Mutating a nanobody against Acinetobacter ribosome silencing factor

The starting design is a nanobody (VHH) with this sequence: QVQLAESGGGLVQPGGSLRLSCSASGGNFGSLNMGWYRQAPGKQRELVASIGNAGSGKTNYADSVKGRFTISRDNVEKRVYLEMNNLKPEDTAVYYCNAYRGLVAYWGQGTQVTVSS

Its target is ribosome silencing factor from Acinetobacter, represented by this sequence: MQAITKKQLLELVNAEVDKLIEDDETLVISDVKQEGHIFVFYADDLLNNPERIILAQEIIEKVEPLFRGKYILID

Folding the sequences together gives this model.
């Protein structure tokens, strides 16, 4: 398992998210916490916009598995 | 792993009432934001109501249900409720219980609500 900072992981995650979103949509993953061997990602720009949460959840279901079990957060 | 089970759906006449219940097991219930979504045939799943985790409790409602539907949670029994009053034919849909923390989401199997004469 490779050590990684939040900043580094979020850069990698957002690069993957950008591959999946439509050109007229925006989604920025703004925080992460490690819970056991999975990552829980957050997007602060969705706090007051619950109808966009389903889209974000669908995208993260595709993205998080690319990282789980490969990295450990050091911060 | 959080598991969600919905109940309380059924057939009701316009103007009637139903109470949906969602039981949650596994995980830390207090940390979960909870909600109800619905999907009618040929339409996308849409938010009906949401309620924040135990510390927040903040509620949101779709404009189409404000004043008619009420979401609540029971943190002791690990349940979320949707009280639906003054039901209309356009409320006909499969209703899904949702729980999430961050962007990690859990869904129930759904319960059918049909509003028809």
């Amino acid at each position: 398992m490779q050590a990684i900072t939040k900043k580094q992981l979020l850069e990698l995650v957002n690069a993957e998210v950008d591959k999946l979103i439509e050109d007229d949509e925006t989604l920025v993953i703004s925080d992460v916490k490690q819970e056991g061997h999975i990552f829980v990602f957050y997007a602060d720009d969705l706090l007051n916009n619950p109808e966009r949460i389903i889209l974000a959840q669908e995208i993260i279901e595709k993205v998080e598995p690319l990282f789980r079990g490969k990295y450990i957060l050091i911060d | 792993q959080v598991q969600l089970a919905e109940s309380g759906g059924g057939l009701v006449q316009p103007g009637g009432s139903l109470r949906l219940s969602c039981s949650a097991s596994g995980g830390n219930f207090g940390s979960l934001n909870m909600g109800w979504y619905r999907q009618a045939p040929g339409k996308q799943r849409e938010l009906v109501a949401s309620i924040g985790n135990a510390g927040s409790g903040k509620t949101n409602y779709a404009d189409s249900v404000k004043g008619r539907f009420t979401i609540s949670r029971d943190n002791v029994e690990k349940r979320v409720y949707l009280e639906m009053n003054n039901l209309k034919p356009e409320d006909t849909a499969v209703y899904y219980c949702n729980a999430y923390r961050g962007l990690v989401a859990y869904w129930g199997q759904g319960t059918q609500v049909t509003v028809s004469s």

Residues are numbered sequentially along each chain, not by an antibody scheme. However plausible they seem, the structures and binding effects described here are computed, not measured.

The nanobody sits on the target mainly through CDR3. Its Leu103 makes a backbone-to-backbone hydrogen bond with Phe41 in a target strand, and lies between that strand and a helix. On the strand side, binder Arg101 pairs with target Glu35, and binder Val104 touches target Val40. Along the helix, binder Tyr100 and Ala105 meet target Ile53 and Gln57, respectively, while framework residues Leu47 and Tyr37 rest on target Pro50 and Ile54. Each variant is compared with the baseline, the best design up to that point.

1. Arg101→Leu replaces the binder's salt-bridge partner for target Glu35. In silico, this mutation should lower affinity for the target. The variant finds no reliable placement, plausibly because a neutral leucine cannot pair with the glutamate's negative charge. Arg101 stays.

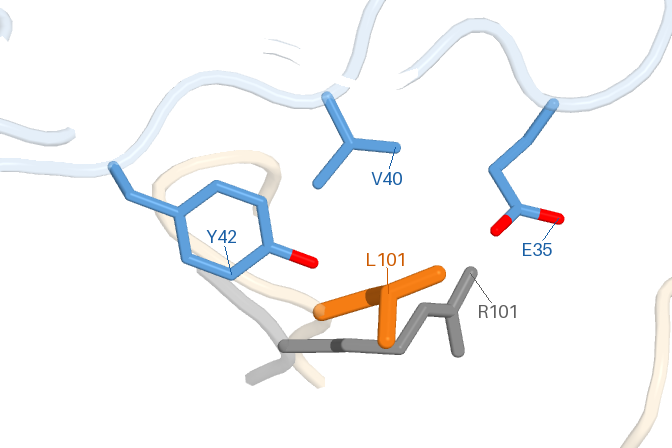
Arg101→Leu is shown with the old side chain gray, the new one orange, and target Glu35, Val40 and Tyr42 blue. Each close-up shows one of several predicted models, with close polar atoms joined by dashes; a bond that most other predictions lack is treated as absent in the text.

2. Gly102→Glu adds an acidic side chain where the binder only grazes target Val40, Phe41 and Tyr42. Following this mutation, predicted binding is reduced. No dependable complex emerges. Glycine needs little room and allows unusual backbone angles, either of which may matter beside this strand.

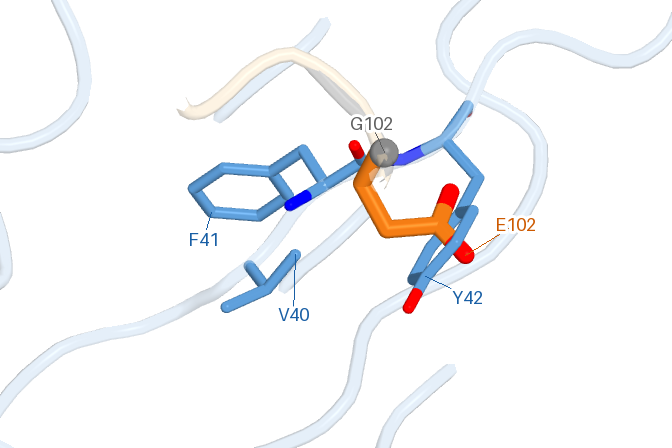
Gly102→Glu is overlaid on the baseline pose beside target Val40, Phe41 and Tyr42.

3. Gly102→Asp/Leu103→Lys changes that same glycine and the leucine nestled against target Phe41, Tyr42, Ala56 and Ile60. The computed effect is unfavorable for binding, and the pose is uncertain. Burying lysine among largely nonpolar residues is probably costly, although the aspartate could also be responsible.

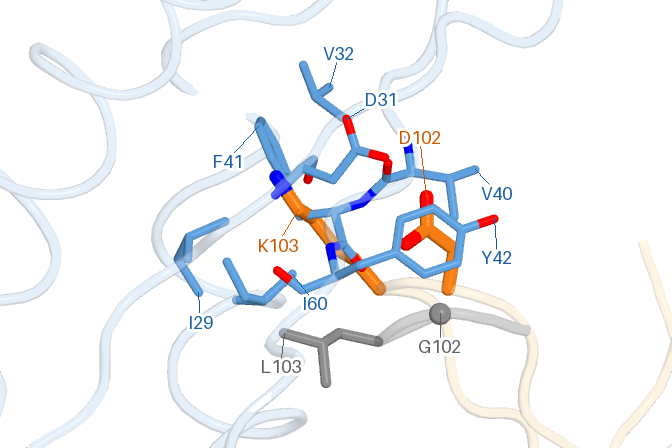
Gly102→Asp/Leu103→Lys is overlaid on the baseline pose near target Val40, Phe41, Tyr42 and Ile60.

4. Gly102→Arg puts a positive charge at the binder's glancing contact with target Val40, Phe41 and Tyr42. In silico, affinity should fall. The model settles on no clear pose. Since both charges fare poorly, size or loop geometry seems a likelier cause than the sign of the charge. The starting design remains the baseline.

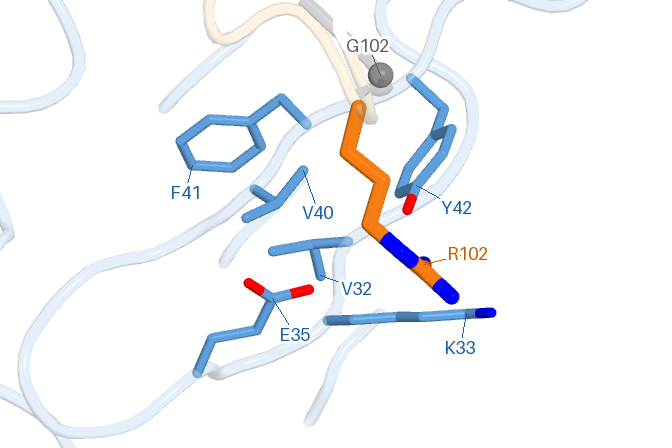
Gly102→Arg is overlaid on the baseline pose near target Glu35, Val40, Phe41 and Tyr42.

5. Ser31→Asp/Leu103→Val alters a CDR1 serine with no lasting target contact and the leucine touching target Phe41, Tyr42, Ala56 and Ile60. Following these mutations, modelled binding is enhanced, and both enter the baseline. Val103 keeps those contacts and the backbone hydrogen bond, while Asp31 has no consistent partner. Binder Tyr37 gains a hydrogen bond to the backbone of target Pro50, binder Ser50 meets that proline, and binder Leu47 reaches target Glu51. Binder Val104 leaves target Val40. The shorter valine may let the nanobody settle differently against the helix, but neither mutation can be credited alone.

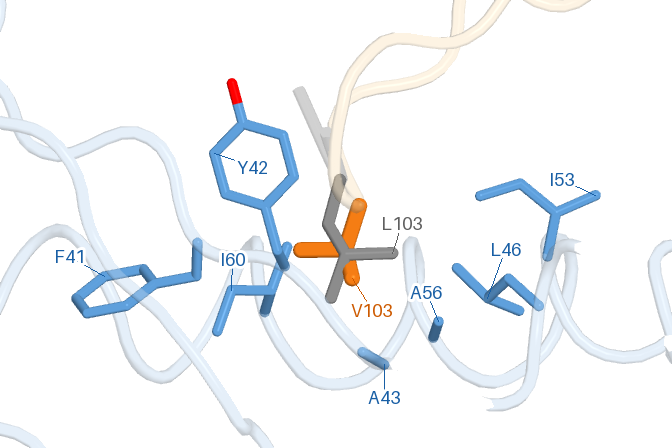
Leu103→Val is shown among target Phe41, Tyr42, Ala56 and Ile60.

6. Lys58→Ile replaces a CDR2 lysine that, in the baseline, hydrogen-bonds to target Asn48. The predicted effect is favorable for binding, and Ile58 is carried forward. The isoleucine makes no persistent target contact in this variant, so the contacts do not explain the gain.

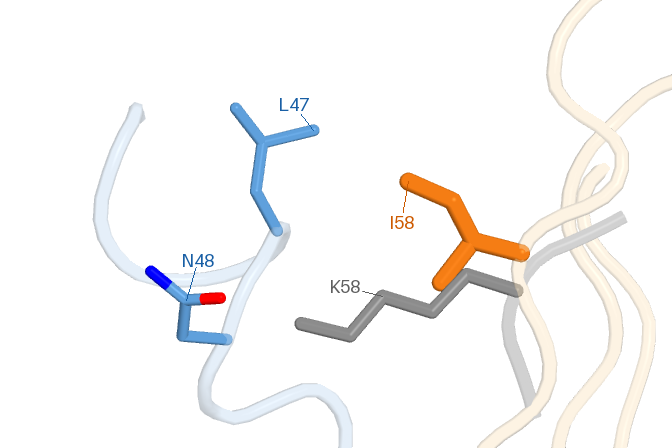
Lys58→Ile is shown near target Leu47 and Asn48.

7. Gly102→Arg returns on the updated baseline, where the glycine brushes target Phe41, Tyr42, Leu46 and Ile53. In silico, it should lower affinity sharply. Again no reliable pose appears, consistent with a loop that has little room for a long, charged side chain here.

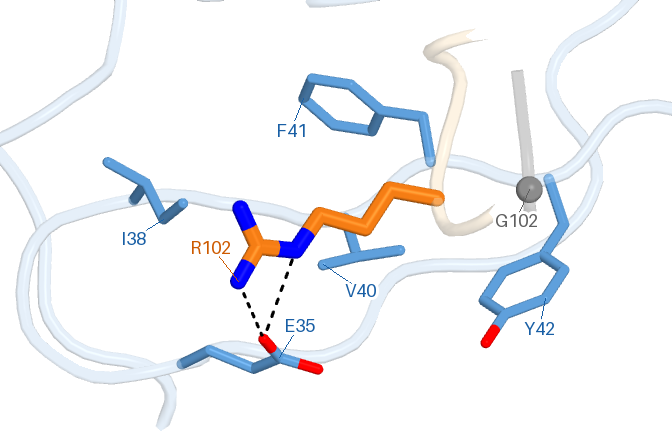
Gly102→Arg is shown with target Glu35, Ile38, Val40, Phe41 and Tyr42.

8. Tyr100→Ile exchanges the binder's aromatic ring, which lies against target Leu46 and Ile53, for a branched aliphatic group. Following the exchange, predicted binding is greatly reduced. The nanobody cannot be placed with confidence, which suggests that hydrophobicity alone does not replace tyrosine's reach and flat face.

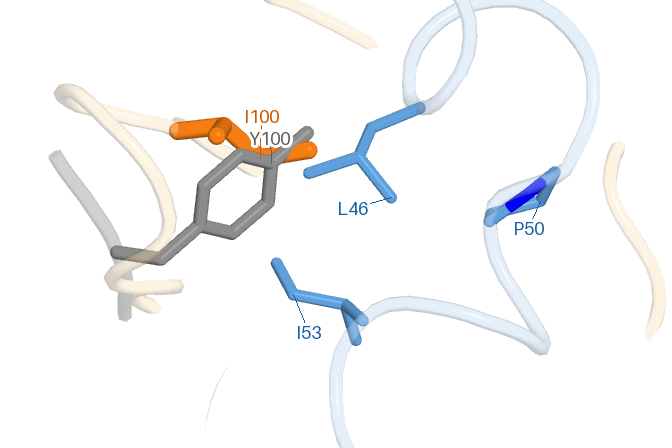
Tyr100→Ile is shown beside target Leu46, Pro50 and Ile53.

9. Tyr100→Arg puts a long, charged side chain in place of the same ring on target Leu46 and Ile53. The expected effect on binding is unfavorable. Arg100 still touches target Ile53 but not Leu46, so its long stem may be only a partial substitute. Binder Tyr37 moves its hydrogen bond from the backbone of target Pro50 to that of target Leu47, and binder Asp31 comes near target Glu35, where like charges may repel.

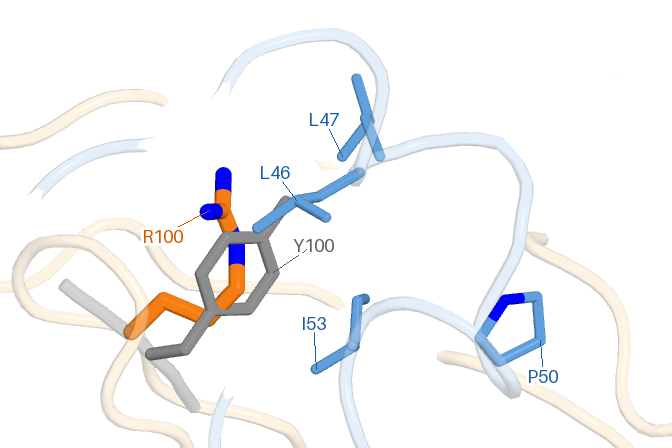
Tyr100→Arg is shown beside target Leu46, Leu47, Pro50 and Ile53.

10. Arg101→Phe/Val103→Leu changes the arginine that pairs with target Glu35 and touches Val40, along with the valine against target Phe41, Tyr42, Ala56 and Ile60. In silico, the pair should lower affinity. Phe101 retains only target Val40. Leu103 keeps its backbone hydrogen bond but lacks the valine's contacts with target Tyr42 and Ala56. The missing salt bridge and the altered fit may both contribute.

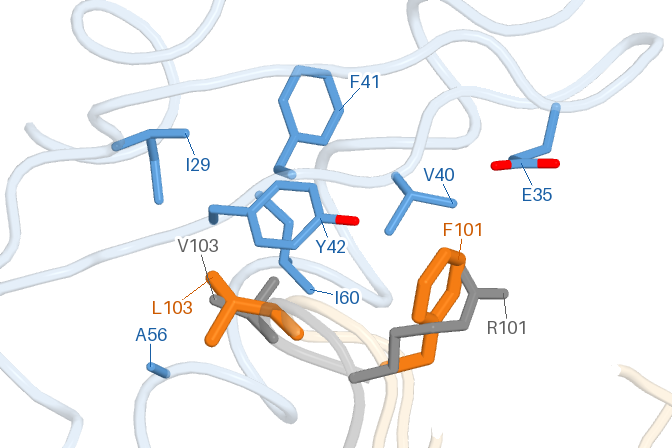
Arg101→Phe/Val103→Leu is shown with target Glu35, Val40, Phe41, Tyr42, Ala56 and Ile60.

11. Ala105→Ile enlarges a binder residue that touches target Ile53 and Gln57 and hydrogen-bonds to that glutamine through its backbone. Following this mutation, computed binding is reduced. Ile105 touches both residues but loses the hydrogen bond, perhaps because its bulk changes how the loop lies on the helix.

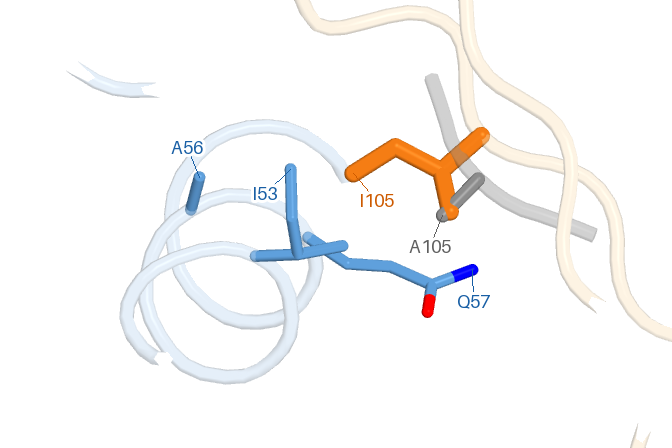
Ala105→Ile is shown against target Ile53, Ala56 and Gln57.

12. Tyr100→Leu offers target Leu46 and Ile53 an aliphatic partner in place of the ring. The modelled effect is strongly unfavorable for binding. As with isoleucine, no trustworthy pose results, adding to the impression that this patch needs tyrosine's shape or length. Tyr100 stays.

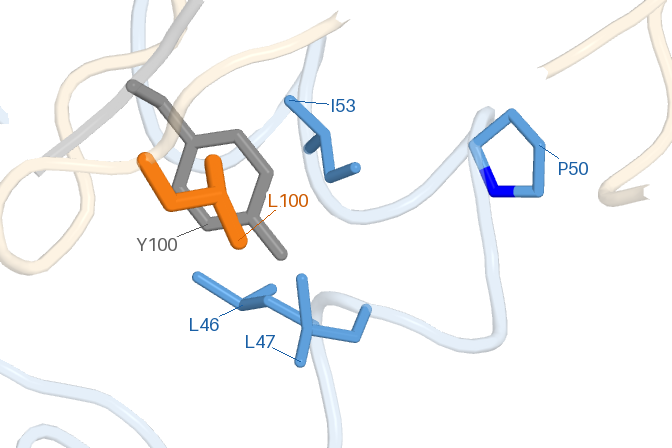
Tyr100→Leu is shown near target Leu46, Leu47, Pro50 and Ile53.

13. Ala105→Gln introduces a longer, polar side chain where the alanine meets target Ile53 and Gln57. In silico, affinity should drop steeply. The binding geometry is left unresolved. Crowding is a plausible cause, possibly compounded by the cost of stripping water from the amide.

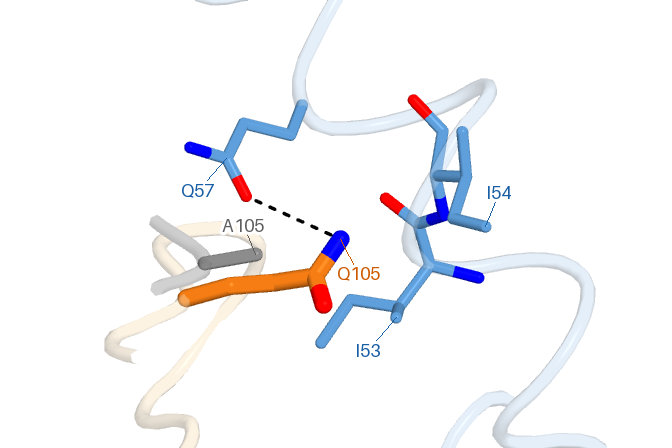
Ala105→Gln is shown against target Ile53, Ile54 and Gln57.

14. Tyr100→Arg/Arg101→Phe replaces both the ring on target Leu46 and Ile53 and the arginine on target Glu35 and Val40. Following these mutations, predicted binding is much reduced. The pose shifts, leaving Arg100 only skimming the target, while Phe101 touches target Glu35 and Val40 without a salt bridge. The loop still carries a ring and a positive charge, so their placement appears to be what counts.

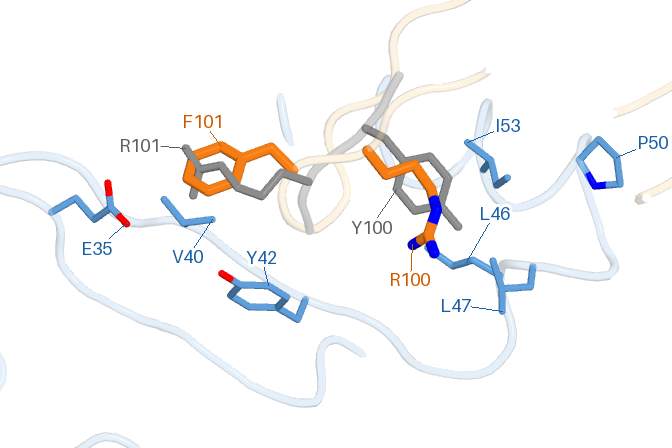
Tyr100→Arg/Arg101→Phe is shown with target Glu35, Val40, Leu46 and Ile53.

15. Val103→Tyr places a large ring where the valine fits among target Phe41, Tyr42, Ala56 and Ile60. The computed effect is highly unfavorable for binding. No convincing complex forms, probably because the space between strand and helix is too small for tyrosine. The baseline is still variant 6.

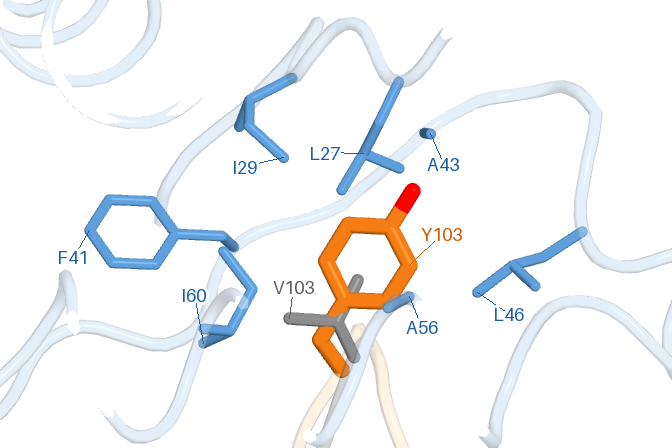
Val103→Tyr is shown among target Phe41, Ala43, Leu46, Ala56 and Ile60.

16. Val104→His changes a CDR3 residue that has no stable target contact in the baseline. In silico, this mutation should raise affinity greatly, and it joins the baseline. His104 lies against target Val40, Phe41 and Ile60 and hydrogen-bonds to the backbone of that phenylalanine, while binder Val103 gains contact with target Ala43. Histidine likely suits this site because its flat ring can cover nonpolar side chains while a ring nitrogen engages the strand's polar backbone.

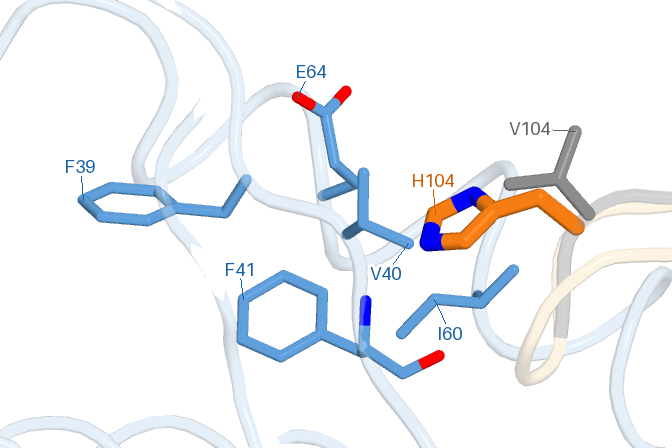
Val104→His is shown with target Phe39, Val40, Phe41, Ile60 and Glu64.

17. Ala105→Tyr puts an aromatic ring at the alanine's contact with target Ile53 and Gln57. Following this mutation, modelled binding is sharply reduced. Tyr105 preserves those contacts and the backbone hydrogen bond, but binder Tyr37 loses its hold on target Pro50 and Ile54, and binder Leu47 also leaves that proline. The extra bulk may disturb how the framework sits on the helix, so Ala105 stays.

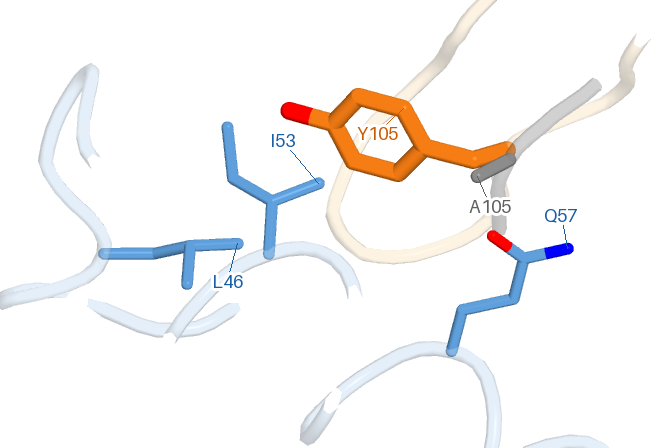
Ala105→Tyr is shown near target Leu46, Ile53 and Gln57.

18. Tyr100→Thr/Tyr106→Phe changes two binder tyrosines. The first touches target Leu46 and Ile53 and now hydrogen-bonds to that leucine's backbone, while the second only grazes target Gln57. The predicted effect is strongly unfavorable for binding, and neither mutation is kept. Thr100 retains only target Ile53, and Phe106 has no regular partner. The losses at position 100 are the likelier cause, though this variant does not separate the two.

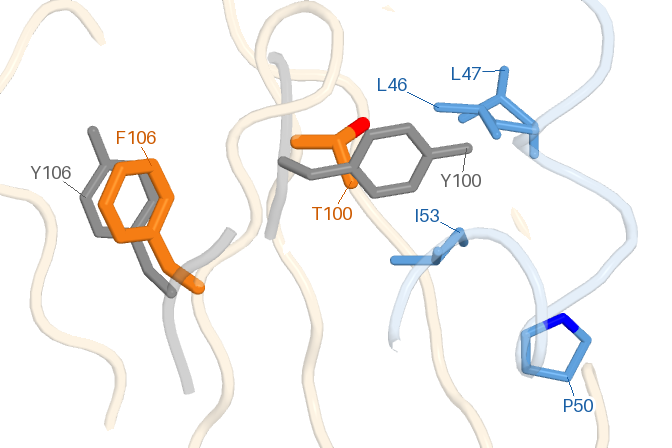
Tyr100→Thr/Tyr106→Phe is shown with target Leu46, Leu47, Pro50 and Ile53.

The best design overall is variant 16, with this sequence: QVQLAESGGGLVQPGGSLRLSCSASGGNFGDLNMGWYRQAPGKQRELVASIGNAGSGITNYADSVKGRFTISRDNVEKRVYLEMNNLKPEDTAVYYCNAYRGVHAYWGQGTQVTVSS

It carries Ser31→Asp/Lys58→Ile/Leu103→Val/Val104→His and is predicted to bind far better than the starting design, with a confidently modelled interface.

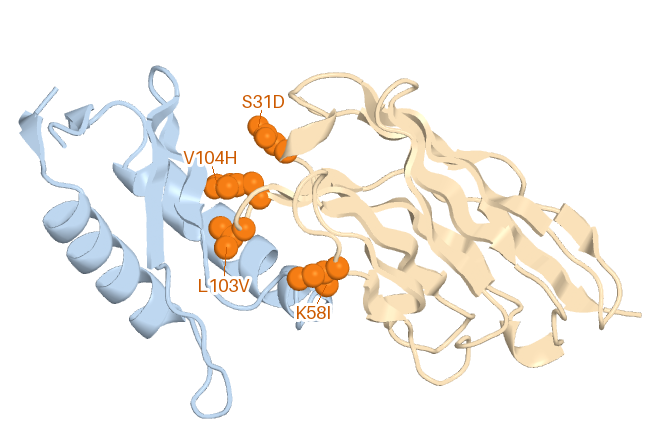
The whole final complex is shown with the target pale blue, the binder pale orange, and side chains that differ from the start as orange spheres.

Against this target, the predictions favor a CDR3 that hydrogen-bonds to the strand at target Phe41 and fits closely against the neighboring helix. They favor a compact hydrophobic valine at binder position 103, and at 104 a histidine that offers both packing and a hydrogen bond. Position 101 does best with arginine opposite target Glu35, and position 100 with tyrosine over target Leu46 and Ile53. Binder Gly102 and Ala105 are best left small.

Around this core, binder Tyr37, Leu47, Ser50 and Asn60 gather at target Pro50, binder Trp107 meets target Ile54 and Gln57, and binder Ile58, preferred over lysine, touches target Leu47 in the final model. The predictions argue against charged side chains at binder position 102, added bulk at 103 or 105, nonaromatic replacements at 100, and giving up the salt bridge at 101.